# Editing a minibinder against a Haliscomenobacter DUF302 protein

Let's begin with the surface our binder covers. On the target, a DUF302 domain-containing protein from Haliscomenobacter, it takes in a greasy N-terminal helix and a hydrophobic patch bordered by lysines. The binder has 80 residues and three helices. Every structure and outcome here is a computed prediction, and none has been measured in an experiment.

Target sequence: MLKLFMCLLSVVLLGNKSCNSGALGDFVNLLKTSDKVELFVVEAFPTAAQEQTLDATYVADYKVSEFIPTDPAEATALTFAAVDVKNFDLINVKNCPFMAKYALRFSKGKDRVTMVISPAACGKARMIFASGAKEKNLELTPENSLEAAIQKIVSKQAIVK

Starting binder: SLAGLSDAQEERLFDLARAMFASMSLDEIADGMFEAADELNEIIKKYGKDDPQGQKALSILKRVNKIRQDVSDEKEAAAQ

Computed backbone of the complex, before any changes:
């Protein structure tokens, strides 16, 4: 239904004769149909491919400092928050640097999308297919439920130690 | 062309958008909003903020997002 509306909008407003699913729609579809979600603590900046070493783990070129286990309820909460449009400012872009702290890796068989999180106050998300061919940047709203879900899991881990 | 739309044509498109969102679930509305924003932001990127096409695309994005917020709030309130 809504894809048909956006197709009509594209034809009427732009004179386009064909409708395309955007790259962001492809990311959201994979997230919603994923069968596995992994949570990582990552370094702030990516490591160039030629500088990566075999004795370290990387997710979307970000060096992993910690793997944070999640149970099925936590994985479901992360997925719901990651696709919740209320967590994103789809219009405005903050003028602040992307400094990663967490990564969520969503898997559907061999297909993977990684969402890299730069937390508040410069709340941003970077979505990357494992192939590296597609990337989309999103702005996170203040006090979004995605960062809240991550913090809840992270806080639980600290207590369990 | 986006810059060639009359005010009346725009209002008809926004009336259609509201009616379509009203017929959808909250999940369907969210998916549609992600797709609409992706398409409109690509137009803004292609033409730039100084071009009438980019300016119109931004205007439409803001208005569709407001309609989405209003319809979503109405549906959430009705579900109480």
């Amino acid at each position: 239904m809504l894809k048909l509306f956006m197709c009509l909008l594209s034809v009427v407003l732009l004179g386009n004769k064909s409708c395309n699913s955007g790259a962001l729609g492809d990311f959201v579809n994979l997230l919603k149909t994923s069968d596995k979600v992994e949570l990582f603590v990552v370094e702030a900046f990516p490591t160039a491919a030629q500088e990566q070493t075999l004795d370290a783990t990387y997710v979307a070129d970000y060096k992993v400092s910690e793997f944070i286990p999640t149970d099925p309820a936590e994985a479901t909460a992360l997925t719901f928050a990651a696709v919740d449009v209320k967590n994103f400012d789809l219009i405005n872009v903050k003028n602040c640097p992307f400094m990663a702290k967490y990564a969520l890796r969503f898997s559907k068989g061999k297909d993977r999308v990684t969402m890299v999180i730069s937390p508040a106050a410069c709340g941003k998300a970077r979505m990357i297919f494992a192939s590296g061919a597609k990337e989309k940047n999103l702005e996170l709203t203040p006090e979004n439920s995605l960062e809240a879900a991550i913090q809840k899991i992270v806080s639980k881990q600290a207590i369990v130690k | 062309s986006l810059a060639g739309l009359s005010d009346a044509q725009e209002e008809r498109l926004f009336d259609l958008a509201r009616a379509m969102f009203a017929s959808m679930s909250l999940d369907e509305i969210a998916d549609g909003m992600f797709e609409a924003a992706d398409e409109l932001n690509e137009i803004i990127k292609k033409y730039g903020k100084d071009d009438p096409q980019g300016q119109k695309a931004l205007s439409i994005l803001k208005r569709v997002n407001k309609i989405r917020q209003d319809v979503s709030d109405e549906k959430e309130a009705a579900a109480q």

The binder's first helix lies along target Phe5, Leu9 and Leu13. Its second crosses target Leu24, Val85 and Leu90, and its third reaches target Lys86 and Ile91. We compare each mutant with the parent sequence, meaning the best design so far.

## A36K

Binder Ala36, in the second helix, rests against target Met6. Lysine here gives a far poorer predicted binder, with no reliable placement on the target. A long, charged side chain probably suits this nonpolar contact badly.

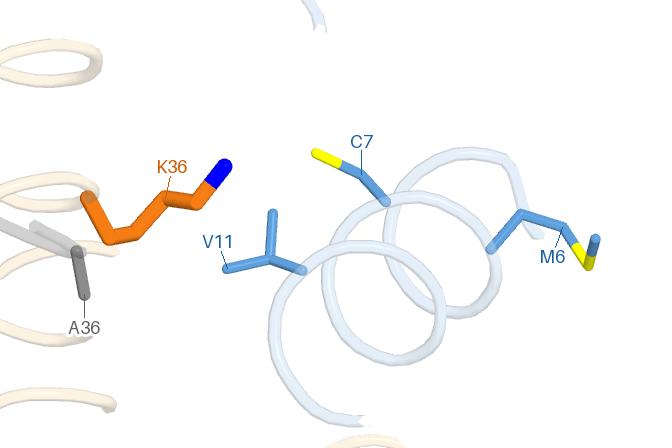
A36K near target Met6, Cys7 and Val11, with the old side chain gray, the new one orange and target residues blue. These views use one predicted model apiece and draw its polar contacts as dashes; the description keeps to bonds found in a majority of the models.

## A17I

In the binder's first helix, Ala17 touches target Phe5. Isoleucine is predicted to strengthen binding. It keeps that contact and reaches target Leu9, plausibly filling hydrophobic space that alanine leaves open. The third helix also picks up target Leu14, though some contacts elsewhere lapse. A17I joins the parent sequence.

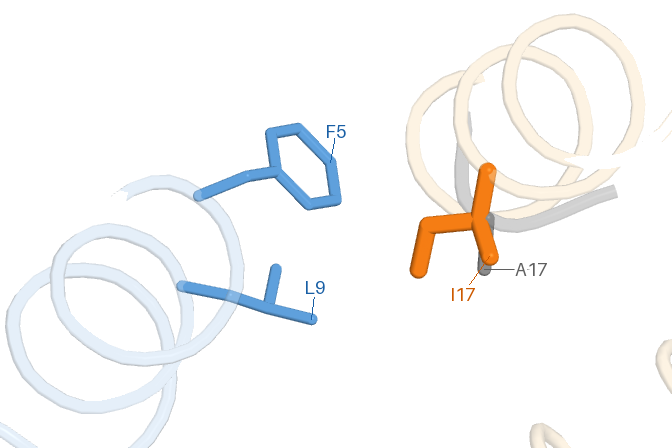
A17I beside target Phe5 and Leu9.

## A30L

Binder Ala30, early in the second helix, sits against target Val85. Leucine brings a large predicted loss, and the binder's position becomes uncertain. There may simply be too little room for it.

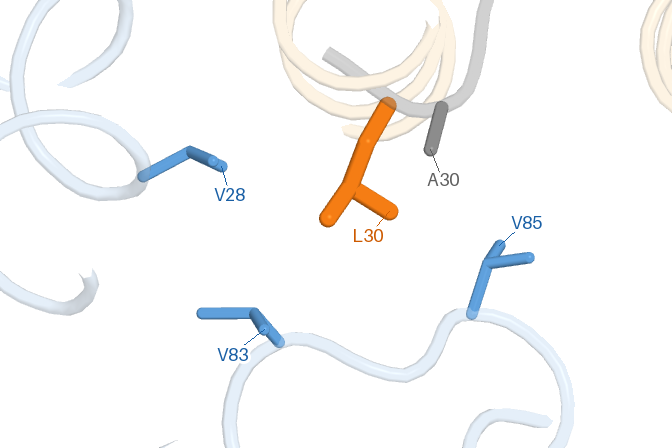
A30L with target Val28, Val83 and Val85.

## R68L

Binder Arg68 also leans on target Val85, from the third helix. Leucine is predicted to be very damaging, and no convincing complex forms. Perhaps arginine's long stem covers the valine while its charged tip stays in water, an arrangement leucine cannot reproduce.

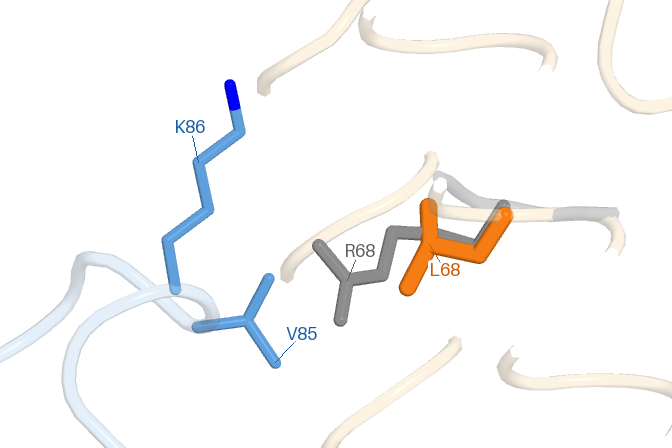
R68L with target Val85 and Lys86.

## F34I/D38W/E39V

These edits all fall in the second helix. Binder Phe34 nestles among target Leu24, Val28, Val83, Val85, Phe88 and Leu90. Binder Asp38 hydrogen-bonds to the backbone of target Ala23 and Leu24 and forms a salt bridge with Lys136, while binder Glu39 grazes the target around Ser10 and Asn16.

The mutant is a far poorer predicted binder, and it shifts on the target. Ile34 loses target Leu24, Phe88 and Leu90, Trp38 trades polar bonds for packing around target Phe27 and Met127, and Val39 meets target leucines. Losing the aromatic ring and the aspartate's bonds could both matter, but we cannot separate them.

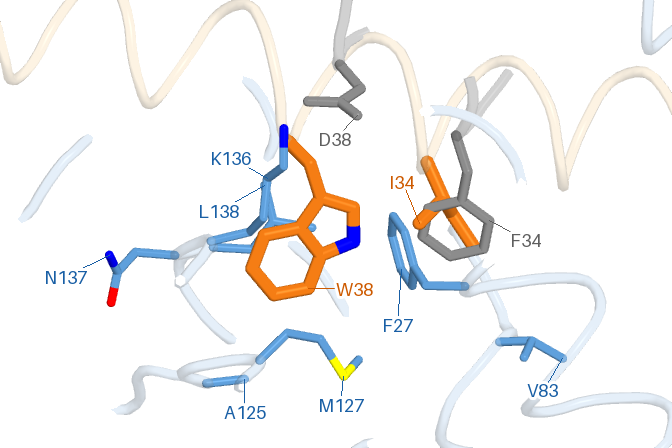
F34I/D38W amid target Phe27, Val83, Met127, Lys136 and Leu138.

## A36V

We return to binder Ala36, against target Met6. Valine is predicted to be tolerated, with essentially no change. It adds target Leu2, and binder Glu39 gains a hydrogen bond to target Ser10, so extra contacts need not pay. This site apparently accepts a modest nonpolar group more readily than lysine. The parent sequence keeps alanine.

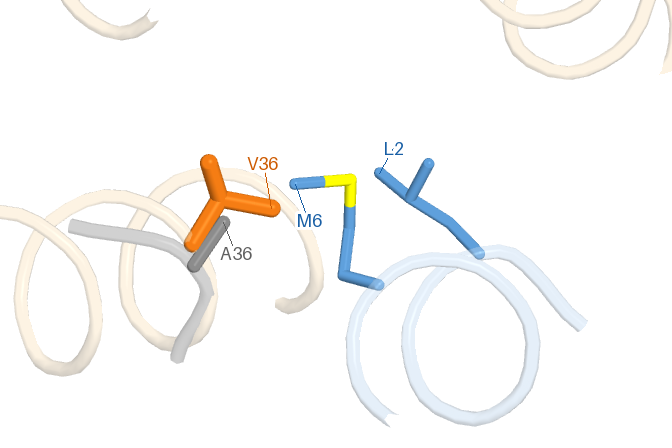
A36V beside target Leu2 and Met6.

## D31W/D38E/A57Y

Binder Asp31 pairs with target Lys32, and binder Asp38 holds the target backbone and Lys136. Ala57, in the binder's third helix, skims target Leu14. Together the edits are predicted to weaken binding greatly, leaving no dependable pose. Tryptophan removes a charge pair, glutamate may overshoot the backbone site, and tyrosine adds bulk. Any of these could be responsible.

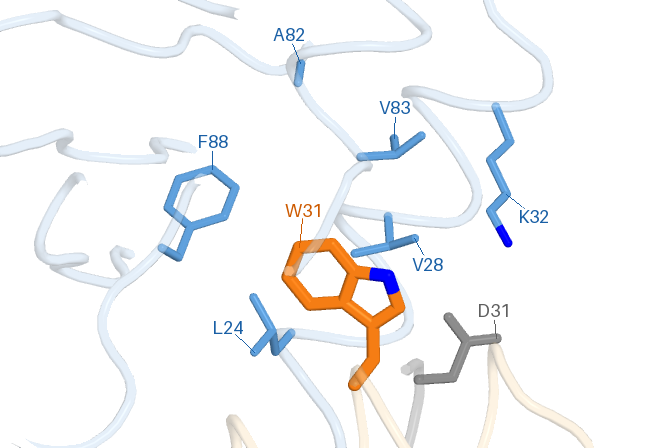
D31W with target Leu24, Val28, Lys32, Val83 and Phe88.

## A3L/F34N/K62W

Ala3, in the binder's opening loop, touches target Leu13. Binder Phe34 fills the hydrophobic patch, and binder Lys62, in the third helix, lies on target Ile91. The result is a large predicted loss, without a settled binding mode. Polar asparagine in that greasy patch is a natural suspect, although it is not tested alone.

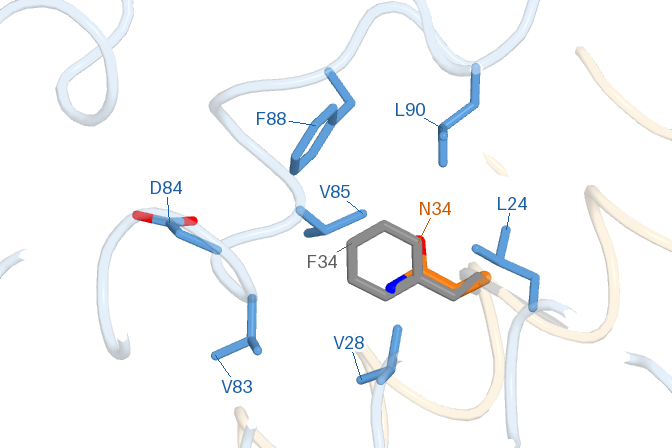
F34N laid onto the parent sequence's pose, among target Leu24, Val28, Val83, Val85, Phe88 and Leu90.

## G32K/D38P/E39Q

In the binder's second helix, Gly32 brushes target Leu2, Asp38 makes its backbone bonds and salt bridge, and Glu39 has only glancing contacts. This combination is predicted to be severely damaging, and the binder cannot be placed with confidence. Proline lacks aspartate's carboxylate and may kink the helix, though the other edits could contribute.

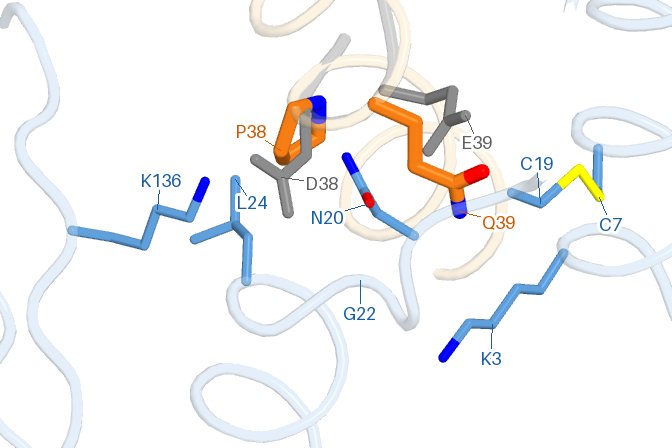
D38P/E39Q laid onto the parent sequence's pose, near target Cys19, Asn20, Gly22, Leu24 and Lys136.

## I17V/F21N/A36G

All of these face the target's N-terminal helix: binder Ile17 meets its Phe5 and Leu9, binder Phe21 its Leu2, and binder Ala36 its Met6. The mutant is a much poorer predicted binder. It docks differently, and none of the new residues keeps a consistent hold on the target. Trimming them together probably removes too much hydrophobic surface.

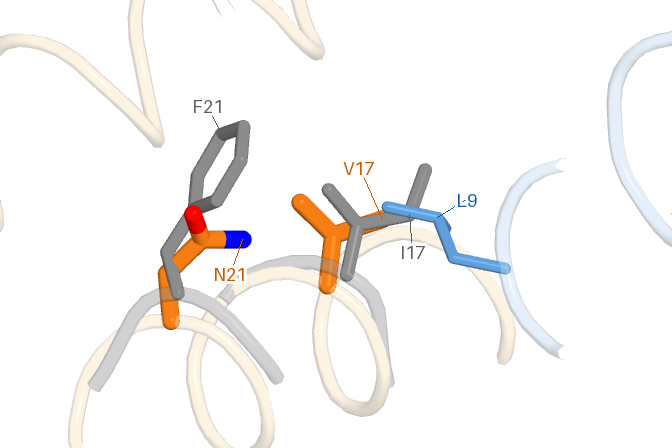
I17V/F21N near target Leu9, with the earlier binder laid onto the new pose.

## E76Q

Binder Glu76, late in the third helix, forms a salt bridge with target Lys86. Glutamine is predicted to weaken binding. It still hydrogen-bonds to that lysine and is similar in size, which suggests that the charge itself is useful.

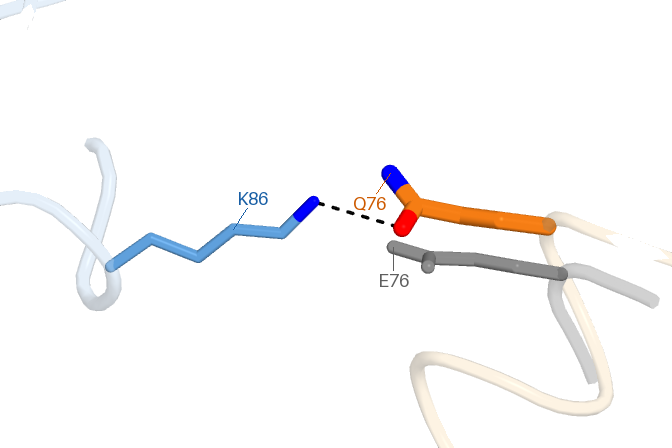
E76Q beside target Lys86.

## A3M/A37Y/A57L

Here binder alanines grow: Ala3 on target Leu13, Ala37 on target Leu90, and Ala57 just within reach of target Leu14. We get a large predicted loss and no trustworthy pose. Tyrosine might wedge the second helix away from the target, but its effect is mixed with the others.

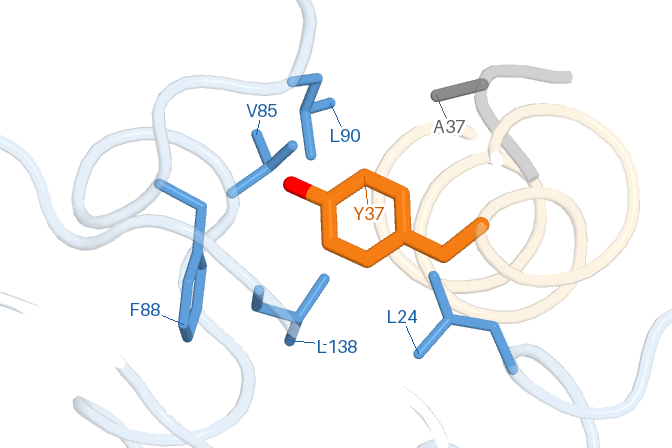
A37Y laid onto the parent sequence's pose, with target Leu24, Val85, Phe88, Leu90 and Leu138.

## A30V/D38L/E39Q

Binder Ala30 touches target Val85, binder Asp38 engages the target backbone and Lys136, and binder Glu39 sits at the fringe. These edits are predicted to weaken binding sharply, and no clear docking emerges. Leucine cannot make aspartate's polar bonds, and valine may crowd position 30, so there is more than one plausible cause.

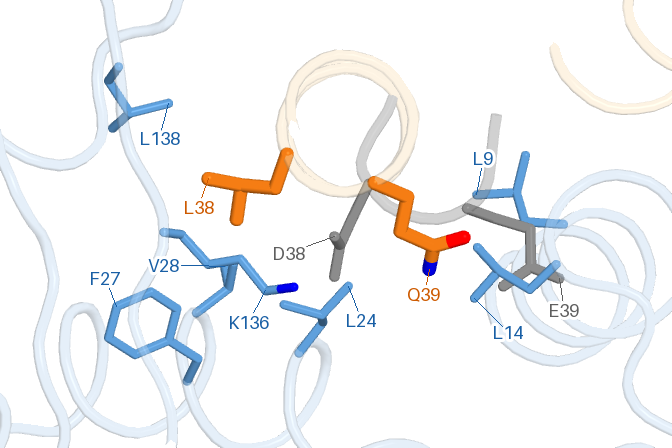
D38L/E39Q with target Leu14, Leu24, Phe27, Lys136 and Leu138.

## M20F/A30G/S72E

Met20, in the binder's first helix, contacts target Leu2 and Phe5. Binder Ala30 meets target Val85, while Ser72, in the binder's third helix, has no regular partner. The mutant is a better predicted binder and becomes the parent sequence.

Phe20 lies against target Phe5, Gly30 only grazes target Val85, and Glu72 lightly touches target Val85 and Lys86. Aromatic packing, relief of crowding and an acid near a lysine might each help, but none can claim the credit.

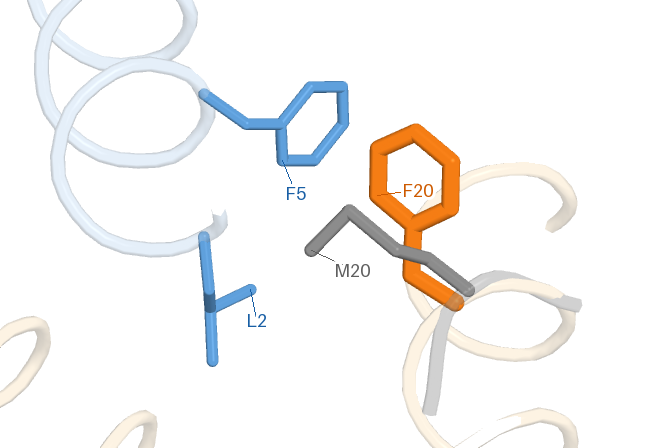
M20F beside target Leu2 and Phe5.

## I17V/E28V/G32A

Binder Ile17 is the residue that reached target Phe5 and Leu9, while Glu28 and Gly32, in the binder's second helix, skim target Leu2. Together the edits give a predicted gain, and all are kept.

Val17 retains only target Phe5, which Ala32 now touches too, and Val28 stays peripheral. Binder Phe20 adds target Met1 and Leu4. Alanine may steady the helix and help the binder close around target Phe5. Notice that I17V also appeared in a much poorer mutant, so its companions seem to matter.

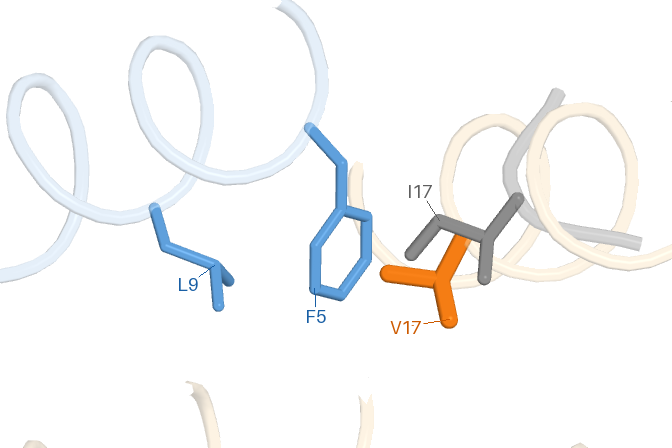
I17V beside target Phe5 and Leu9.

## A17V/M20F/E28V/A30G/G32A/S72E

That mutant is our best overall. With these edits relative to the start, it is a far better predicted binder, and its interface is modelled with confidence.

Final binder: SLAGLSDAQEERLFDLVRAFFASMSLDVIGDAMFEAADELNEIIKKYGKDDPQGQKALSILKRVNKIRQDVEDEKEAAAQ

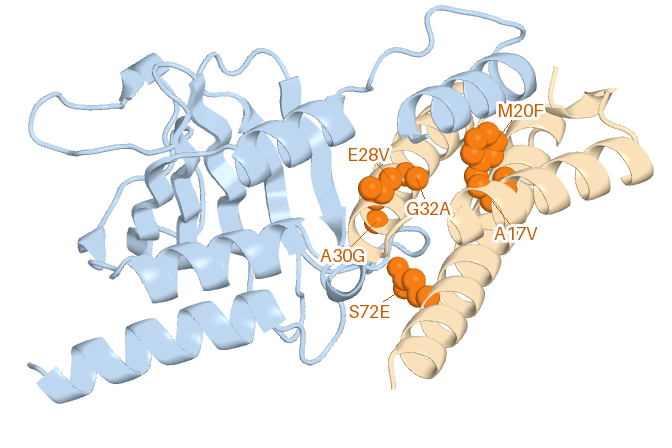
The final complex, with the target pale blue, the binder pale orange and side chains that differ from the start as orange spheres.

So what does this target want? Around target Phe5, the predictions favor a nonpolar cradle: a branched side chain at binder position 17, aromatics at 20 and 21, and small residues at 32 and 36. Over the hydrophobic patch, they favor keeping binder Phe34, with Asp38 bonding to the target backbone and Lys136, although both were only changed alongside other residues.

They also favor a tiny side chain at binder position 30, arginine at 68, and an acid at 76 facing target Lys86. The best design likewise keeps binder Asp31 opposite target Lys32. They argue against lysine at binder position 36, bulk at 30 and possibly 37, and stripping away the hydrophobic face that meets the target's N-terminal helix.